Scientist: The target is a YCII-related domain-containing protein from Aspergillus.

Its sequence is: MSFYRLSRGVPTLPLAKASLPRGVASPRHVGKRSMATANSKKKEFLCILPDKPDALNLRKQVRPAHLEDIKPLVASGRVVAGGAMVERHPEEGEGVPFKGSMMIYTGESIEDVRETLMKDIYAKSGVWDLEKAQIIPFISAIREQLSKR

The starting minibinder is: MELSPEKLEEIVRYLDGVTFAFRMALIEGDKIPSEEERRRIARGEAAEVARKLRENFGVSEEDAEAIAAAFVDFLMEQGRELFDQ

A model of the two together, with the target as the first chain:
Amino acid sequence: MSFYRLSRGVPTLPLAKASLPRGVASPRHVGKRSMATANSKKKEFLCILPDKPDALNLRKQVRPAHLEDIKPLVASGRVVAGGAMVERHPEEGEGVPFKGSMMIYTGESIEDVRETLMKDIYAKSGVWDLEKAQIIPFISAIREQLSKR
Amino acid sequence: MELSPEKLEEIVRYLDGVTFAFRMALIEGDKIPSEEERRRIARGEAAEVARKLRENFGVSEEDAEAIAAAFVDFLMEQGRELFDQ
């Protein structure tokens, strides 16, 4: 796939060729990929995860752990999209007016996904208002970066 | 180092996770970071990548450093795509 974005466009070592294709968008692997889409019956779930009122300081406090813990979830395919929900789009240098997170998890069921998201430090610490959380079975048709070229 | 297809796949998945976390770090911060701050963040991630490539994947120091340097440029492009629309 391409690198694309971390794809193959990577030259060899020391240049890119061999080692680090620019995959991103994300090369997926025949055996694993075929099996991953229907495999284990894993499906996508759109998760809307509002923050609790006054969660900003706690969100900032536990963010480093959250960001580190996301890496293996992305690597394993348990998280396939994510980002911040905001009151408005901030400009550079402006404070980010967080309202929560959006995540697309993969799993076998709503219950499976709930178990995964409840392990997130944002869930355990009380950044996310889990009583208002939504876990919605989801079928992706298109997902691309906004400025994809 | 001897790089099997399976090891390469593991490296690619690892880098995918780092890239995702980098993009999240840029939007999860207190403020949208300046380009200078994004570069500092990217360098930090790339340094950890170099360490992991050496320690967990057996990549030579020379190759890990070359990959890390290229990865900084890649992450900076990711940051530009995120904000410079």

Colleague: All the structures and binding effects here are computed predictions, not measurements.

Scientist: The first step changes the binder's glycine 29 to alanine and alanine 66 to glutamate. Should I prioritize this pair?

Colleague: Yes, predicted binding rises sharply, making this the best design so far. Position 29 still only grazes the target, and position 66 makes no lasting contact. The binder shifts, bringing its Leu8, Ala21 and Met24 against target Leu20, Leu67 and Gly83, respectively, while losing some other contacts. Neither substitution can take the credit alone, and both carry forward.

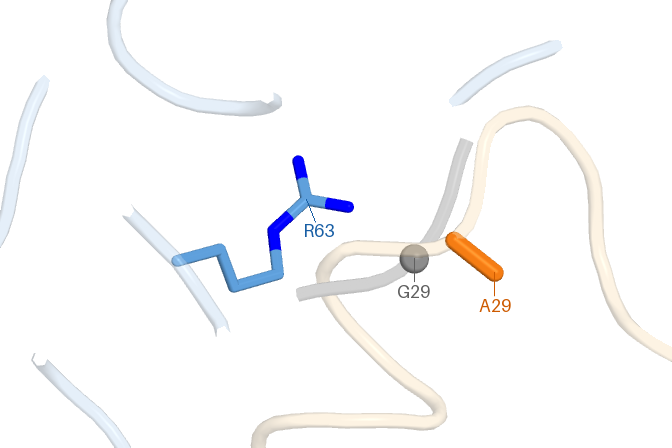
Glycine 29 to alanine near target Arg63, with the old residue gray, the new one orange and the target blue. In every panel, a dashed line is a polar contact in that particular model; some don't hold up in repeat predictions, and the text doesn't count them.

Scientist: What does lysine 31 to arginine do to target engagement?

Colleague: It probably weakens it, so lysine stays. Either side chain only skims the target loop around Glu94 and Gly95. The pose moves and binder Leu8 leaves target Leu20, which may account for the decline.

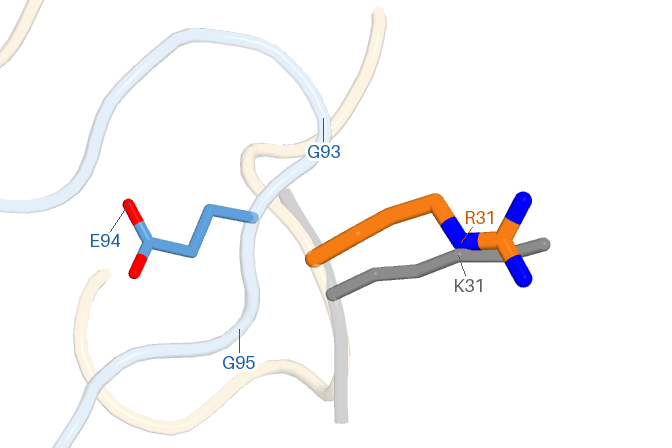
Lysine 31 to arginine, with target Gly93, Glu94 and Gly95.

Scientist: Can threonine 19 to alanine, with glutamate 66 to threonine, out-bind the best design so far?

Colleague: No, it is predicted to fall far short. Neither position has a steady target contact before or after. The binder shifts, losing its Leu8 contact but gaining others, so the contacts leave this large drop unexplained.

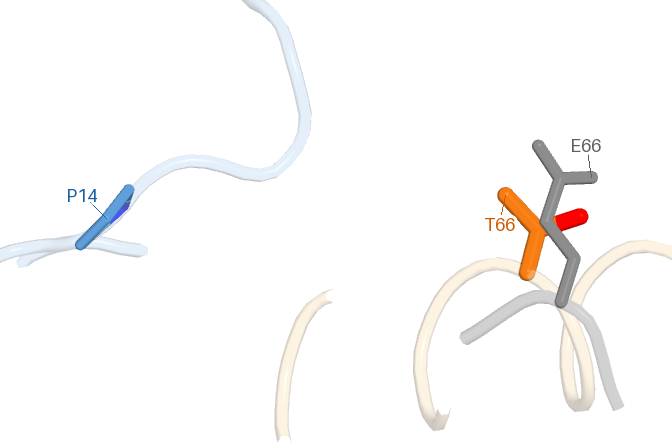
Glutamate 66 to threonine, with target Pro14.

Scientist: Does the variant with alanine 21 to serine and glutamate 28 to tyrosine bind more tightly?

Colleague: No, far less tightly in the prediction. Binder Ala21 rests against target Leu67 and Lys71, while binder Glu28 forms salt bridges with target Arg59 and Arg63 and a hydrogen bond with Tyr122. The variant cannot be placed reliably. Losing the charge pairing is a plausible cause, though serine may contribute.

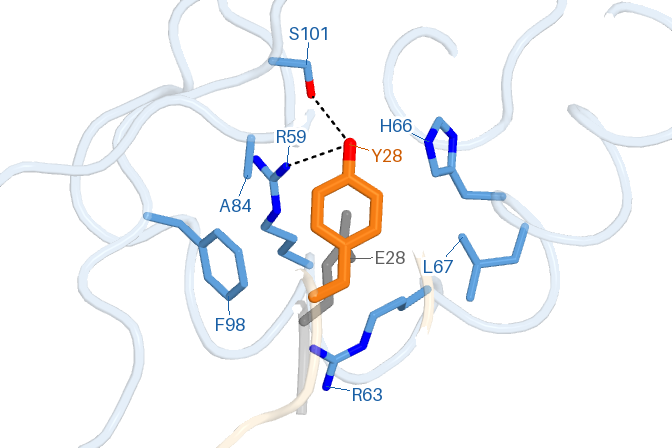
Glutamate 28 to tyrosine, with target residues including Arg59, Arg63 and Phe98.

Scientist: True or false: methionine 24 to isoleucine boosts affinity.

Colleague: False; computed affinity goes down. Methionine lies against target Leu67 and Gly83, and isoleucine keeps only Leu67, although binder Ile27 gains target Ala84. Branching right beside the backbone may suit this helical site poorly.

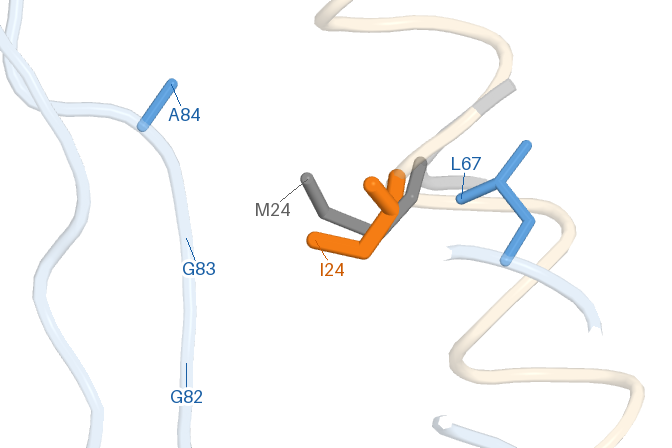
Methionine 24 to isoleucine, with target Leu67, Gly82, Gly83 and Ala84.

Scientist: Is glycine 17 to alanine predicted to be an improvement?

Colleague: No, a large step backward. Glycine only brushes target Lys71 and Val74, whereas alanine presses against both and Ala75. The pose changes, and binder Ala21, Met24 and Glu28 each lose some packing, despite gains nearby. The helices may sit so close that even a methyl group displaces the binder.

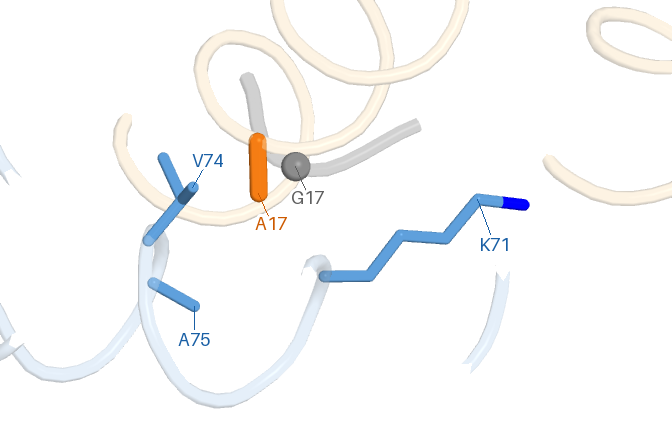
Glycine 17 to alanine, with target Lys71, Val74 and Ala75.

Scientist: Should aspartate 30 to tryptophan be a priority?

Colleague: No, predicted binding falls steeply. This binder loop aspartate lies against target Lys60 and forms a salt bridge with it. With tryptophan, no dependable pose emerges, perhaps because a bulky neutral ring cannot replace that pairing.

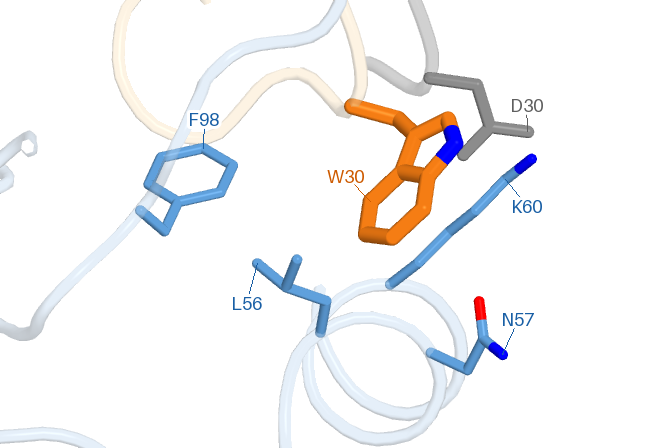
Aspartate 30 to tryptophan, with target Leu56, Asn57, Lys60 and Phe98.

Scientist: What do you expect from glutamate 28 to histidine?

Colleague: Probably much weaker engagement. The binder's placement becomes uncertain, this time from changing position 28 alone. Histidine is mostly neutral, so it likely cannot stand in for a carboxylate reaching target Arg59 and Arg63.

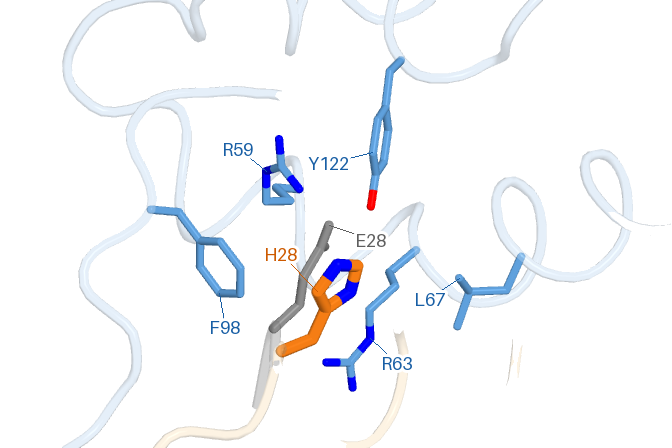
Glutamate 28 to histidine, with target residues including Arg59, Arg63 and Tyr122.

Scientist: Can glutamate 28 to proline beat the best design so far?

Colleague: No, its modelled binding falls far short. Proline loses the salt bridges and the hydrogen bond to target Tyr122, and scarcely meets the surface. Binder Met24 and Ile27 pick up backbone hydrogen bonds to target Arg63, apparently too little compensation. Proline may also strain the helix.

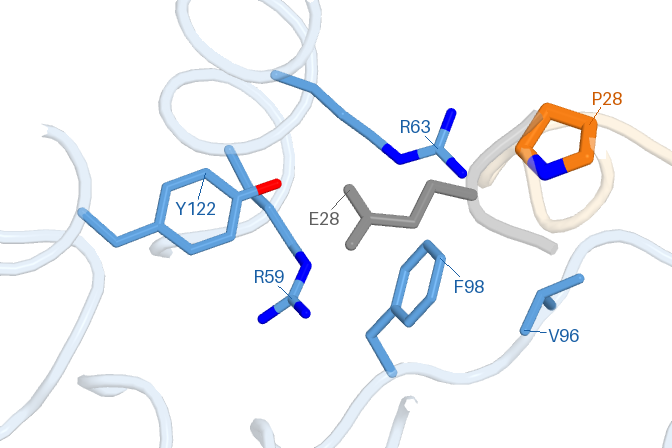
Glutamate 28 to proline, with target Arg59, Arg63, Val96, Phe98 and Tyr122.

Scientist: Does phenylalanine 20 to valine tighten binding?

Colleague: No, it is expected to loosen it. The ring spans target Ile70, Val74, Val79 and Gly82, while valine reaches only Val74 and the binder resettles. Valine is hydrophobic too, but seems too small to cover this patch.

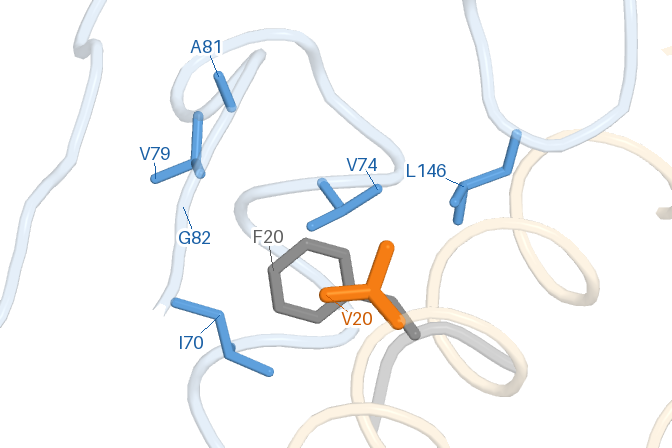
Phenylalanine 20 to valine, with target residues including Ile70, Val74, Val79 and Gly82.

Scientist: True or false: lysine 31 to glutamate, plus glutamate 81 to phenylalanine, raises affinity.

Colleague: False; predicted affinity drops a long way. Position 31 remains at the fringe, while the new phenylalanine settles against target Leu146 and Ser147. The pose shifts, with gains elsewhere, but binder Leu8 and Ala21 lose target Leu20 and Leu67. The contacts do not reveal which substitution is responsible.

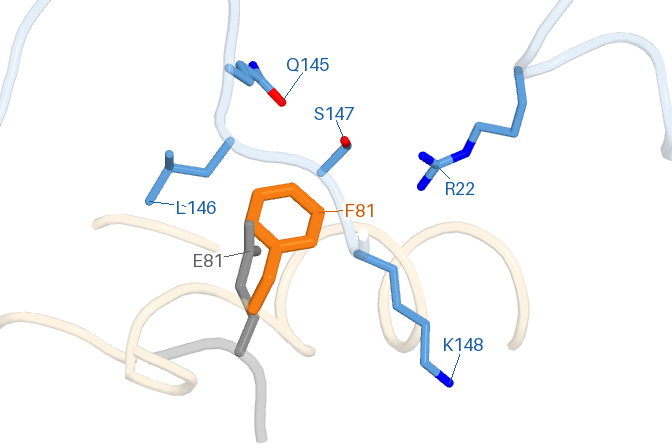
Glutamate 81 to phenylalanine, with target residues including Gln145, Leu146 and Ser147.

Scientist: Would glutamate 28 to lysine, with phenylalanine 74 to leucine, improve on the best design so far?

Colleague: No, the prediction is a major setback. The variant has no trustworthy pose. Lysine puts a positive charge where glutamate pairs with the target's arginines, so repulsion is a reasonable suspect. Binder Phe74 only grazes target Pro11, but its replacement could matter too.

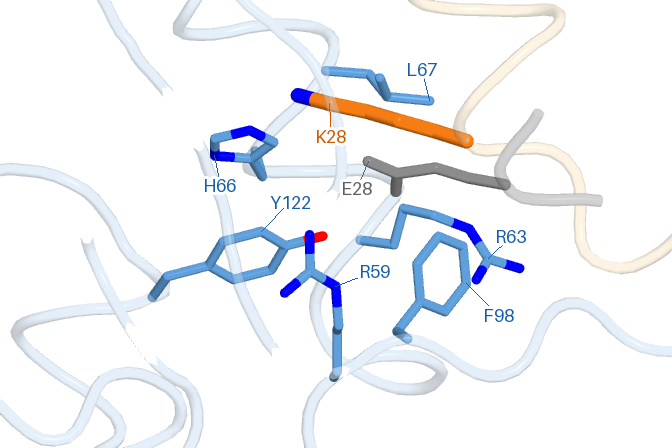
Glutamate 28 to lysine, with target residues including Arg59, Arg63 and Tyr122.

Scientist: Is methionine 24 to leucine worth prioritizing?

Colleague: Yes, predicted binding rises, and this becomes the best design so far. Leucine keeps target Leu67 and gives up Gly83 as the pose adjusts. Isoleucine does the same with those partners yet fares worse, so contacts alone do not explain the gain. Leucine, branching farther from the backbone, may fit the helix better.

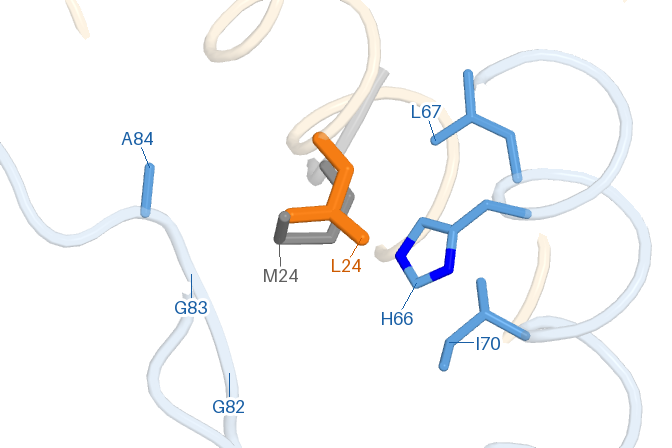
Methionine 24 to leucine, with target residues including Leu67, Ile70 and Gly83.

Scientist: With Leu24 in the binder, predict the consequence of glutamate 28 to aspartate.

Colleague: Probably far weaker engagement. Aspartate retains the salt bridges to target Arg59 and Arg63 and the hydrogen bonds, but no longer nestles against Tyr122, and the pose shifts. The shorter side chain may make the binder move to keep its partners, suggesting that reach matters as well as charge.

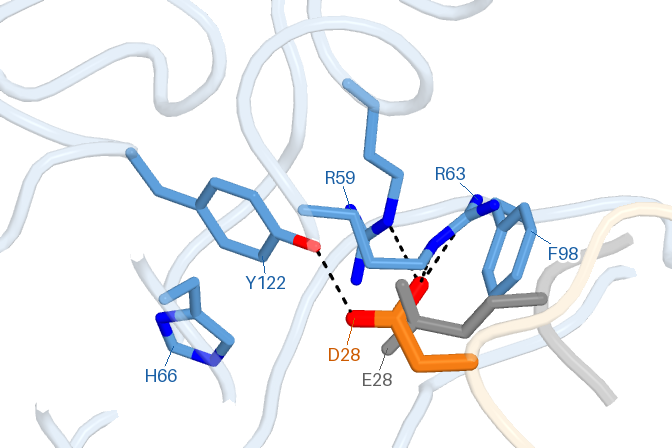
Glutamate 28 to aspartate, with target Arg59, Arg63, His66, Phe98 and Tyr122.

Scientist: Can isoleucine 27 to valine out-bind the best design so far?

Colleague: Yes, it is predicted to, and it carries forward. Isoleucine leans on target Phe98, which valine merely brushes. In the shifted pose, binder Glu28 also loses Phe98, but binder Val12 meets target Val30, binder Ala25 meets target Leu67, and binder Asp30 forms a salt bridge with target Arg63. The smaller side chain may let the helix seat better.

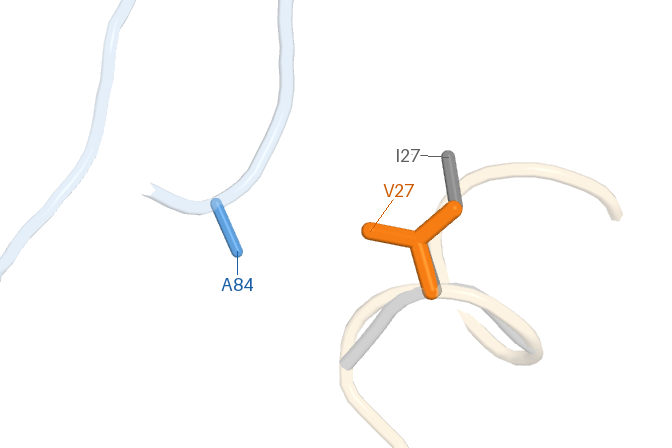
Isoleucine 27 to valine near target Ala84, with the old binder laid onto the new pose.

Scientist: Does phenylalanine 20 to asparagine make that design bind more tightly?

Colleague: No, much less tightly, as modelled. Here the ring covers target Ile70, Val74, Val79 and Ala81, and with asparagine the binder finds no convincing placement. A small polar amide is presumably a poor match for that hydrophobic surface.

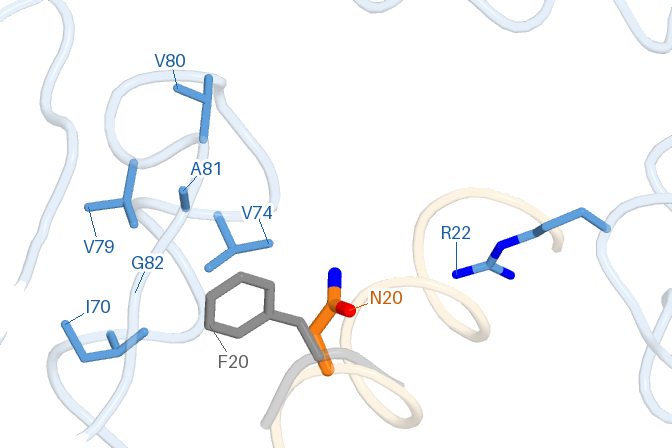
Phenylalanine 20 to asparagine, with target residues including Ile70, Val74, Val79 and Ala81.

Scientist: True or false: leucine 24 to glutamine increases affinity.

Colleague: False; expected affinity falls sharply. Glutamine contacts target Ile70 instead of Leu67. The binder moves, its Val12 and Ala25 lose their packing, and its Arg23 loses a hydrogen bond to target Gln145. The site seems to prefer a nonpolar side chain.

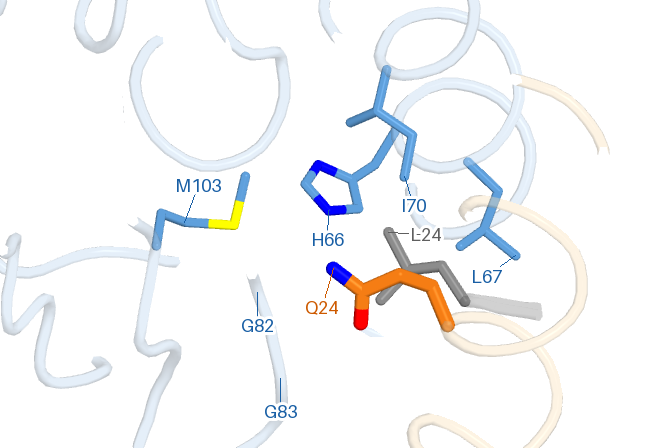
Leucine 24 to glutamine, with target residues including His66, Leu67 and Ile70.

Scientist: Which design is best overall?

Colleague: The one combining glycine 29 to alanine, alanine 66 to glutamate, methionine 24 to leucine and isoleucine 27 to valine. It is predicted to bind far better than the start, with a confidently modelled interface.

Its sequence is: MELSPEKLEEIVRYLDGVTFAFRLALVEADKIPSEEERRRIARGEAAEVARKLRENFGVSEEDAEEIAAAFVDFLMEQGRELFDQ

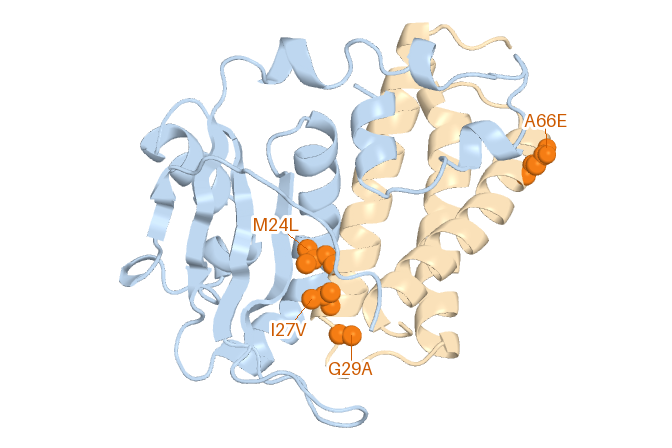
The final complex, with the target pale blue, the binder pale orange and side chains that differ from the start as orange spheres.

Scientist: So what does this target want from a binder?

Colleague: The predictions favor a helix with a hydrophobic face and an acidic end. On that face, they favor a large nonpolar side chain, Phe20, over the target's Ile70, Val74, Val79 and Ala81, and leucine at binder position 24 against target Leu67. Smaller residues do better at two binder positions: glycine over alanine at 17, and valine over isoleucine at 27.

At the acidic end, they favor binder Glu28, with the charge and length to engage target Arg59, Arg63 and Tyr122, and binder Asp30 beside target Lys60 and Arg63. They argue against replacing Glu28, even with aspartate, and against tryptophan at 30, small or polar residues at 20, and isoleucine or glutamine at 24. An added contact is best judged by what happens to the rest of the interface.